# Nanobody design against a Paramecium ACB domain-containing protein

Target, the ACB domain-containing protein from Paramecium: MSTVQERFDLVQKFIKSGNTGGKELDNSQKLQLYALFKQISEGPCKGSAPSKLKVVERAKYDAWKKLGSISKEKAQEQYIKVIEGVWPKWNEKAKL

Starting nanobody, numbered sequentially along the chain: QVQLQESGGGLVQSGGSLRLSCAASRNASTSVGSGWYRQAPGNQRELVASINSAGITNYVDSVKGRFTISRDIAENTVYLQMNSLNPEDTAVYYCKGYFYIDGMFFSYWGKGTQVTVSS

Structure prediction before any mutation:
Amino acid sequence: MSTVQERFDLVQKFIKSGNTGGKELDNSQKLQLYALFKQISEGPCKGSAPSKLKVVERAKYDAWKKLGSISKEKAQEQYIKVIEGVWPKWNEKAKL
Amino acid sequence: QVQLQESGGGLVQSGGSLRLSCAASRNASTSVGSGWYRQAPGNQRELVASINSAGITNYVDSVKGRFTISRDIAENTVYLQMNSLNPEDTAVYYCKGYFYIDGMFFSYWGKGTQVTVSS
Repeated sequence: MSTVQERFDLVQKFIKSGNTGGKELDNSQKLQLYALFKQISEGPCKGSAPSKLKVVERAKYDAWKKLGSISKEKAQEQYIKVIEGVWPKWNEKAKL
Repeated sequence: QVQLQESGGGLVQSGGSLRLSCAASRNASTSVGSGWYRQAPGNQRELVASINSAGITNYVDSVKGRFTISRDIAENTVYLQMNSLNPEDTAVYYCKGYFYIDGMFFSYWGKGTQVTVSS
């Protein structure tokens, strides 16, 4: 039986292997994964929003802030679901 | 952050060979994948060949058997050996590197190198 933490670790191994078949994430997907990873590693977003003139930094802040107070486990589940939507067979590839 | 630099392009006769190189900056870590793309005038940039960190390669049908992608991990360099070139291979060739650092996906393009195949 695999815990959410164990499945998240396998997803990380899959990504690091580069065994993605050349498929690319779009910017929205990258931003969503960034925000979820920050929630997992650091918890809910804290601090004030960066200037809107810092477009990339503001987008990162807004995406992370939007997650609110979801738990680490829920953030891991959402991260895995994003990866599954792009690479449905990721789990088979992670076991190589 | 990471800079990619292509080299090895030029003018070559039909049937000839060229070897393209794509060097990553000294600040680059091992990528999770790399690819060569090409863009002929009036066309969209298209994938030619890719290689991942496990060494698995993919090729577009039009170059299979003629082109070989490889890499030298110690030198942070990806190669494209192009044999049996024909005029339809004329294009600007770009390398692209894919990176995963601290939960974030990055990709970088090189500046491109011109390959011209004369009849």

Nothing here was measured: the structures were predicted, and the effect of each sequence change was inferred from how a model rated the interface.

## CDR3 and its CDR2 neighbor

The first mutant, Y98F/D102E, was predicted to leave the stability of the complex essentially unchanged. In CDR3, Y98 had rested against the target's E24 and hydrogen-bonded to it, and phenylalanine kept the contact without the bond. Residue 102 only grazed the target's F37 with either acid. The hydroxyl therefore seemed dispensable. The starting design remained the template, meaning the best design so far and the basis of the next mutant.

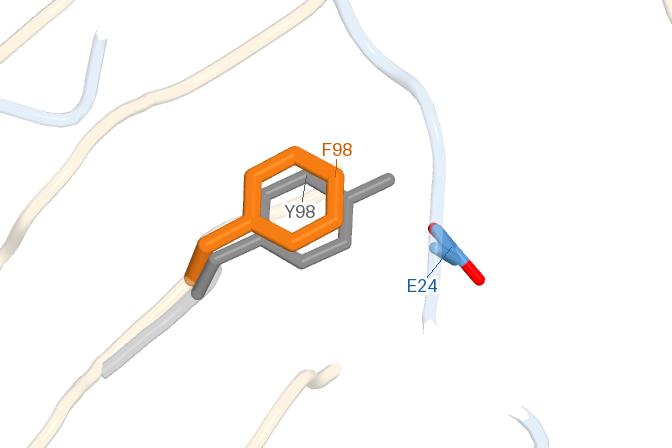
Y98F beside the target's E24, with the old side chain in gray, the new one in orange and target residues in blue. In every panel, a dashed line is a polar contact in that particular model; only those that persist from model to model count as bonds in the text.

S53E/G103R was predicted to destabilize the complex severely. S53 in CDR2 had hydrogen-bonded to the target backbone at K16 and S17, while G103 in CDR3 lay lightly against the target's L33, Y34, F37 and Y79. The model could not place the mutant reliably. Losing the serine hydroxyl or bringing a charge to a largely nonpolar patch could each have been responsible.

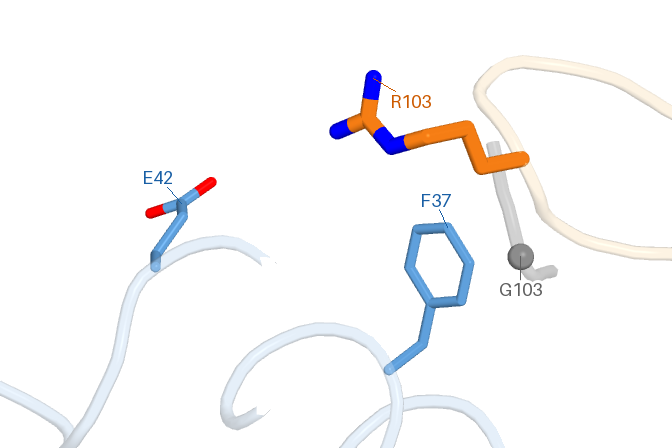
G103R near target residues F37 and E42, with the mutant laid onto the template's pose.

For K96I/Y98G/Y100G, the prediction was also a large destabilization. These CDR3 swaps removed K96's salt bridge to the target's E24, the neighboring Y98 ring, and the Y100 side chain, which had lain along the target's Q12, I15 and K16 and hydrogen-bonded to Q12 and Y79. No dependable binding mode emerged, and too much had gone at once to apportion the loss.

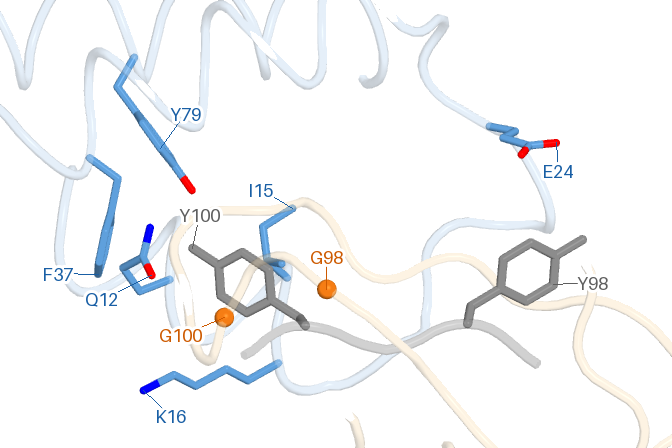
Y100G and Y98G, with target residues Q12, I15, K16, E24 and Y79.

D102Y/G103Y/F105W was predicted to destabilize the complex greatly. The binder's F105 had nestled among the target's I15, L25, K30 and L33, whereas D102 and G103 made only glancing contacts. Adding aromatic bulk at all three positions may have reshaped CDR3, but the mutant's placement was too uncertain to tell.

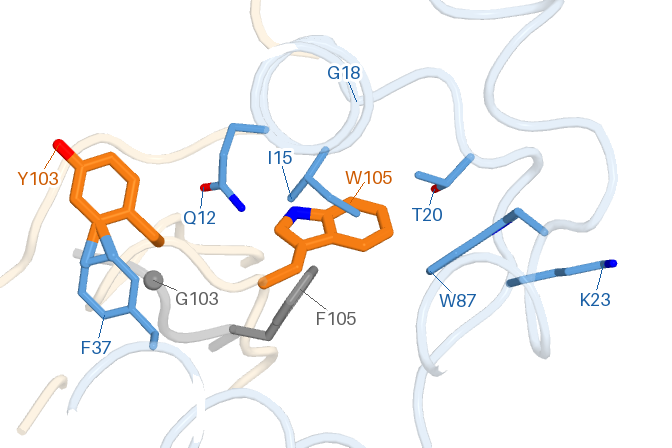
F105W and G103Y, with target residues including I15, K23, F37 and W87.

## CDR1 and the target's glycine-rich loop

G33Y/Y98D was predicted to stabilize the complex. G33 in CDR1 had made no consistent target contact, but the tyrosine lay against the target's G21 and G22, where the absence of side chains lets a flat ring approach the backbone. D98 gave up the tyrosine's hold on the target's E24 and only brushed G22 and K23.

Nearby, the binder's V32 reached target G18, S53 added a backbone-to-backbone hydrogen bond with target S17, and K96 bonded to the backbone of target G22. A closer fit along this loop plausibly explained the gain, although neither swap was tested alone. This mutant became the template.

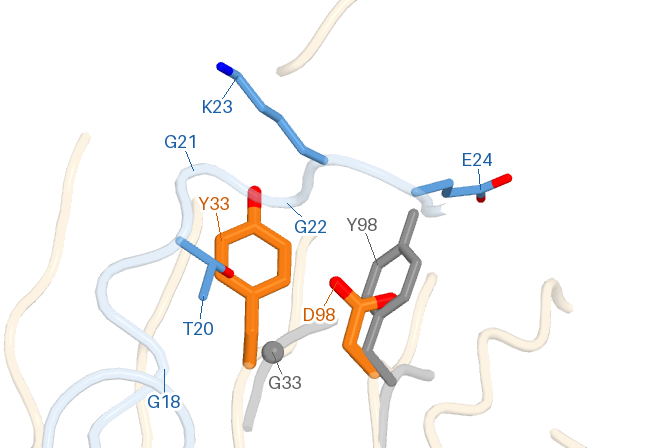
G33Y and Y98D beside target residues G21, G22, K23 and E24.

## CDR3 against the target's helices

Y100H alone was predicted to destabilize the complex sharply. Histidine kept the hydrogen bond to the target's Q12 and the contact with I15, but lost the bond to Y79 and the packing against Q12 and K16. The binder shifted: its V32 left target K16 and G18, and its Y33 moved from target G21 toward E24. New CDR2 contacts with the target loop did not compensate. Tyrosine's length and broad face apparently helped set the position of the whole nanobody.

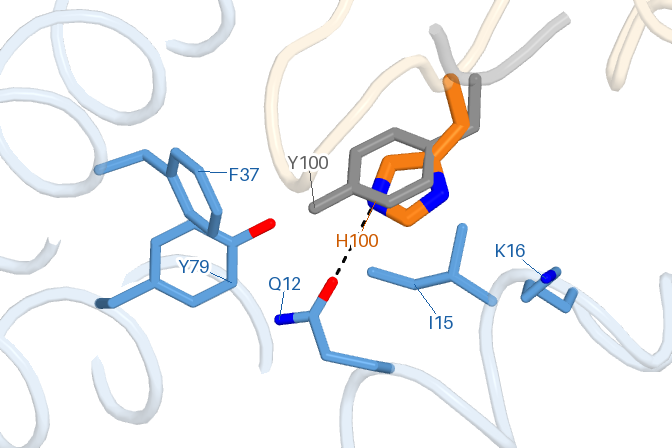
Y100H among target residues Q12, I15, K16 and Y79.

A large destabilization was predicted for G103E/F105M. The template's F105 sat against the target's I15, L25 and L33, and methionine offered a flexible chain in place of that rigid ring. Glutamate brought a charge to where the binder's G103 had skimmed target L33, Y34 and F37. Either could have been costly, and the model found no convincing arrangement.

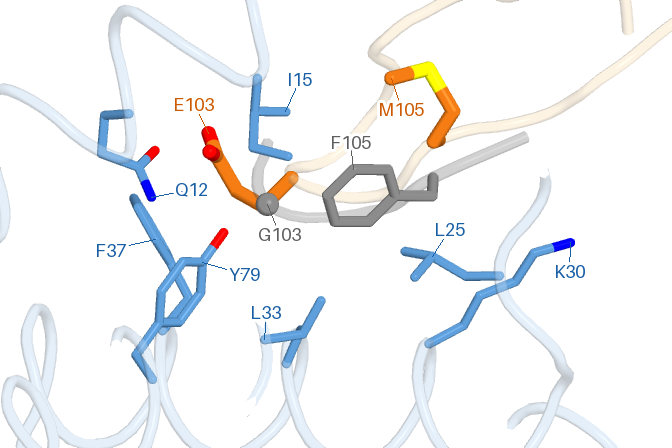
F105M and G103E, with target residues I15, L25, L33 and F37.

Y100Q/D102L was likewise predicted to destabilize the complex heavily. Glutamine can form hydrogen bonds but lacks the ring that had covered the target's Q12, I15 and K16. Since the binder's D102 had scarcely met target F37, the tyrosine was the likelier loss, though the mutant's position was unresolved.

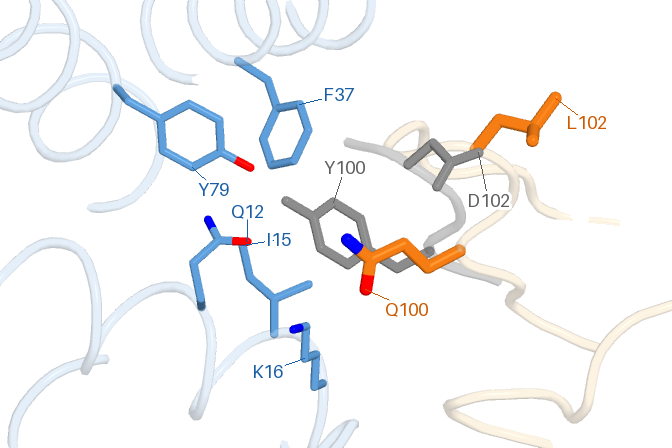
Y100Q and D102L near target residues Q12, I15, K16 and F37, with the mutant laid onto the template's pose.

With Y33F/Y100E, the complex was predicted to be far less stable. F33 preserved the contact with the target's G21 and G22, which pointed suspicion at position 100. E100 touched target I15 and formed a salt bridge with K16, but lost the hydrogen bonds to Q12 and Y79. An ion pair appeared to be a poor substitute for the ring and its hydroxyl.

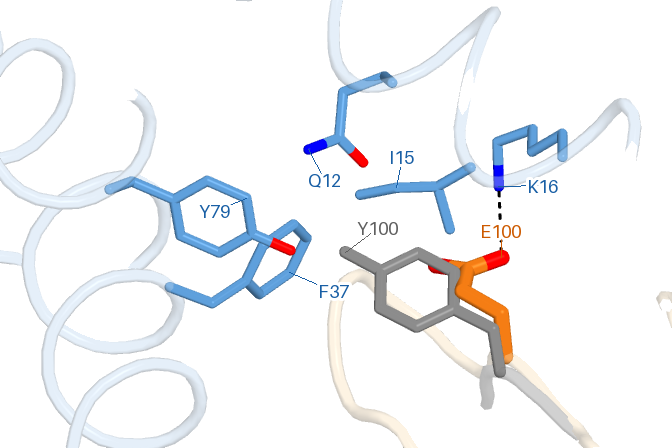
Y100E beside target residues Q12, I15, K16 and Y79.

S53Y/Y100L was predicted to destabilize the complex drastically. Leucine kept position 100 hydrophobic but could not hydrogen-bond to the target's Q12 or Y79. Tyrosine put a large ring where the binder's S53 had bonded to the target backbone at K16 and S17. With both sites altered and no trustworthy pose, the effects could not be separated.

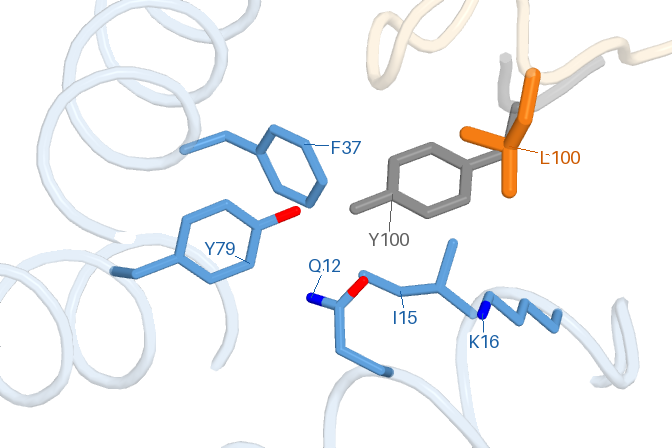
Y100L near target residues Q12, I15, K16 and Y79, with the mutant laid onto the template's pose.

## CDR1 and CDR2 at the end of a target helix

V32I/S53G/G103S was predicted to destabilize the complex. I32 in CDR1 still touched the target's K16 but no longer G18, and G53 lost serine's hydrogen bonds to the target backbone. The binder's framework residue W109 also lost a hydrogen bond to target E24. S103 did gain contact with the target's F37 and hydrogen bonds to Q12 and Y79, the latter through its backbone, but the losses seemed to outweigh these.

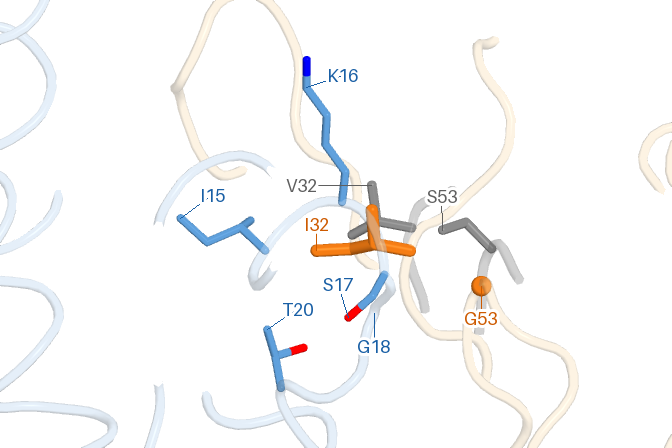
V32I and S53G, with target residues K16, S17 and G18.

Y33N/G103W/F105W was predicted to destabilize the complex profoundly. Asparagine removed the CDR1 ring from the target's G21 and G22, while the tryptophans enlarged CDR3 both near target F37 and at the site lined by I15, L25 and L33. The model did not settle on a pose, so the result gave no verdict on any single swap.

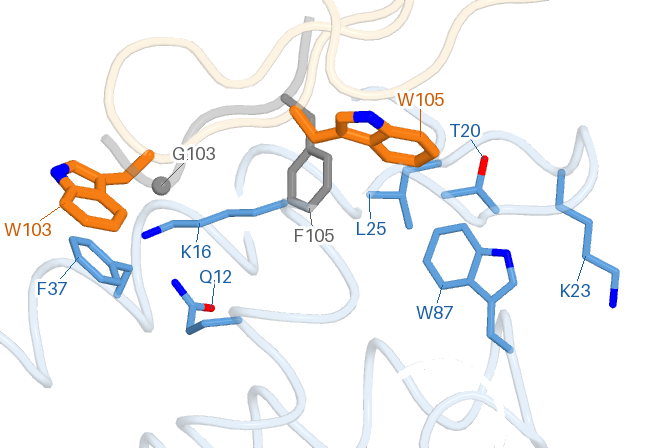
F105W and G103W, with target residues including Q12, L25, F37 and W87.

A less stable complex was predicted for Y33S/S53H. S33 no longer made steady contact with the target. H53 leaned on the target's K16 and S17 and kept the backbone-to-backbone bond, but lost serine's side-chain bonds. The binder's V32 also let go of target G18, and K96 lost its bond to target G22 and its packing against E24, suggesting a looser fit along the loop.

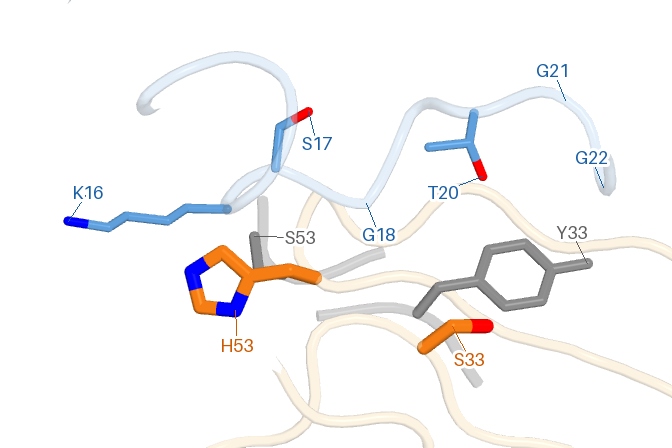
S53H and Y33S, with target residues K16, S17, G21 and G22.

On its own, S53Q was predicted to destabilize the complex strongly. Glutamine touched the target's S17 but made none of serine's hydrogen bonds, and the binder's F105 lost contact with target L33. New contacts from the binder's N52, G103 and M104 did not make up for this. Polarity alone was apparently insufficient: a short hydroxyl side chain seemed suited to the exposed backbone at the end of this helix.

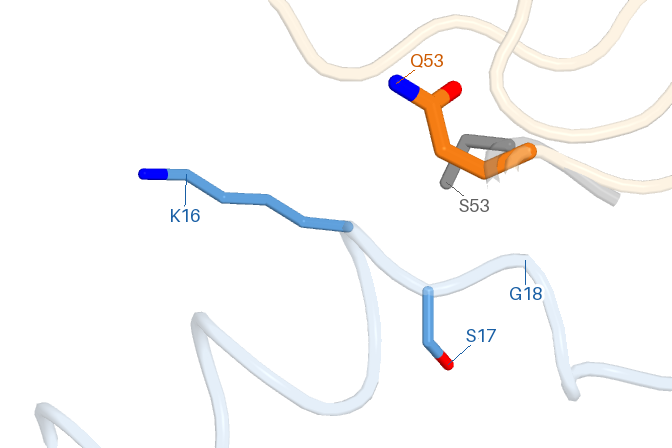
S53Q beside target residues K16, S17 and G18.

## CDR3, its nonpolar surroundings and the flanking contacts

G103W alone was predicted to stabilize the complex. Where glycine had only skimmed the surface, tryptophan settled against the target's F8, F37, I40 and Y79, and its backbone hydrogen-bonded to Y79. The binder's F105 also reached target I83 and W87. Covering this nonpolar surface probably outweighed the loss of the bond from binder W109 to target E24, and the approach of the binder's D98 to that same acid.

The position thus had room for a large ring, which suggested that the accompanying swaps had caused the trouble when W103 appeared earlier. This mutant became the template.

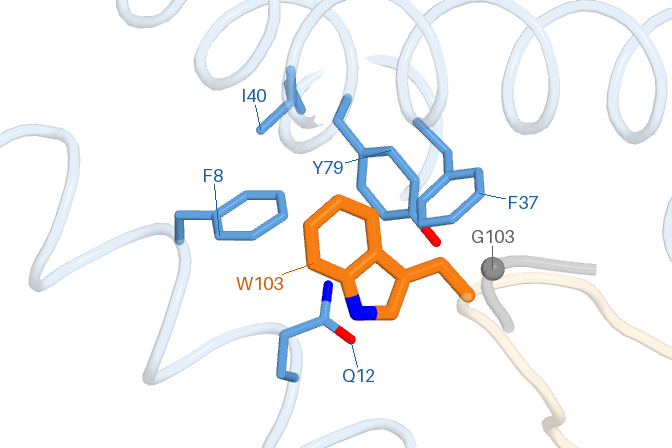
G103W among target residues F8, F37, I40 and Y79.

F105H was predicted to destabilize the complex markedly. Phenylalanine had been enclosed by the target's I15, L25, L33, I83 and W87, whereas histidine made only faint contact with I15, K23, L25 and W87. The binder's Y100 also lost its hydrogen bond to target Y79, although W109 regained its bond to E24. The smaller, more polar ring appeared poorly matched to this hydrophobic pocket.

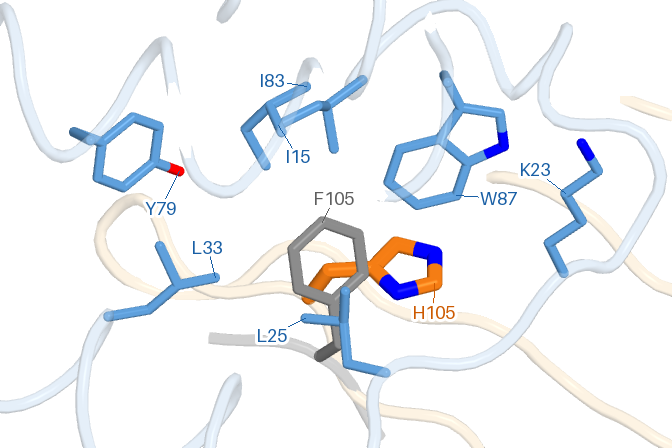
F105H among target residues I15, L25, L33, I83 and W87.

For Y33R/F105I, the model predicted a severe destabilization. Arginine replaced the CDR1 ring lying on the target's G21 and G22, and isoleucine put a shorter, branched side chain at the pocket that F105 had filled. Hydrophobicity without the right shape may not have sufficed, but the pose was uncertain and the arginine could also have been responsible.

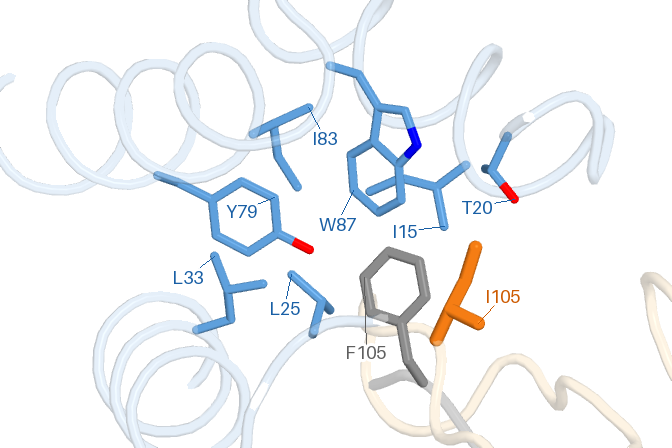
F105I, with target residues I15, L25, L33, I83 and W87.

A54L/W103G/S107H was predicted to stabilize the complex. In CDR2, leucine made firm contact with the target's S17, which alanine had only grazed. In CDR3, H107 kept serine's contact with target E24 and added a hydrogen bond to the backbone of target L25. The binder's W109 bonded to target E24 again, and F105 traded target I83 and W87 for K30.

Returning to G103 gave up tryptophan's extensive packing, leaving light contact with the target's F37 and Y79. The new flanking contacts may have more than repaid that loss, but no mutant separated the three swaps, so the reversion itself was not shown to help. All three were carried forward.

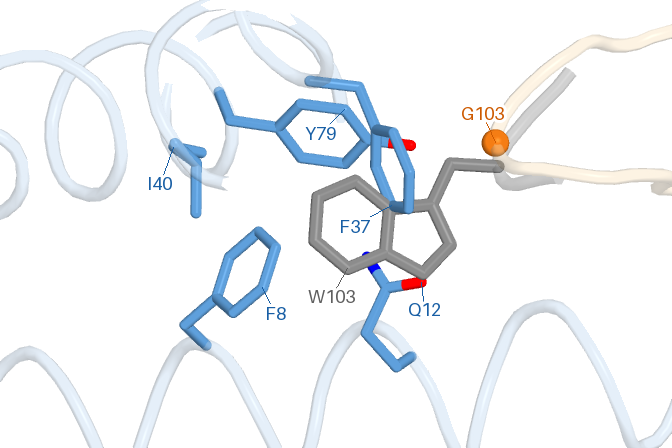
W103G beside target residues F8, F37, I40 and Y79.

## What this target wants from a binder

That last mutant was the best design overall. It differed from the start by G33Y/A54L/Y98D/S107H and was predicted to form a far more stable complex, with a confidently modelled interface.

Final nanobody: QVQLQESGGGLVQSGGSLRLSCAASRNASTSVYSGWYRQAPGNQRELVASINSLGITNYVDSVKGRFTISRDIAENTVYLQMNSLNPEDTAVYYCKGDFYIDGMFFHYWGKGTQVTVSS

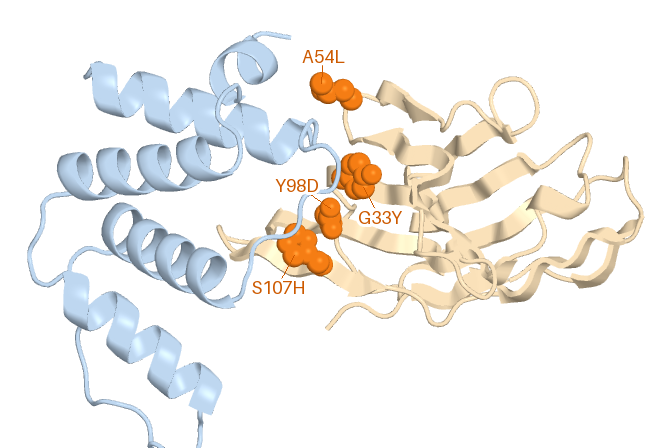
The final complex, with the target in pale blue, the binder in pale orange and the side chains that differ from the start as orange spheres.

The predictions favored three binder anchors: tyrosine at 100 to lie along the target's Q12, I15 and K16 and bond to Q12 and Y79, phenylalanine at 105 to fit among target I15, L25 and L33, and serine at 53 to bond to the target backbone at K16 and S17. Every mutant that replaced one of them fared worse, and each had a single swap confirming its sensitivity in the model.

Around these, the predictions favored an aromatic ring at binder position 33 over the target's G21 and G22, with V32 against target K16 and G18, and K96 paired with target E24. L54 and H107 extended the interface, though their support came only as part of a combination. Binder position 98 did not need its tyrosine, yet D98 ended up close to the like charge of target E24 and was never shown to help by itself. Position 103 accepted glycine or tryptophan; tryptophan was the only swap predicted to stabilize the complex alone, and it remained untested alongside L54 and H107.

The predictions argued against trading Y100's ring and hydroxyl for a salt bridge or a smaller side chain, putting a polar ring in place of F105, and lengthening S53. Charged residues at binder position 103 also warranted caution, although they were only tried with other risky swaps.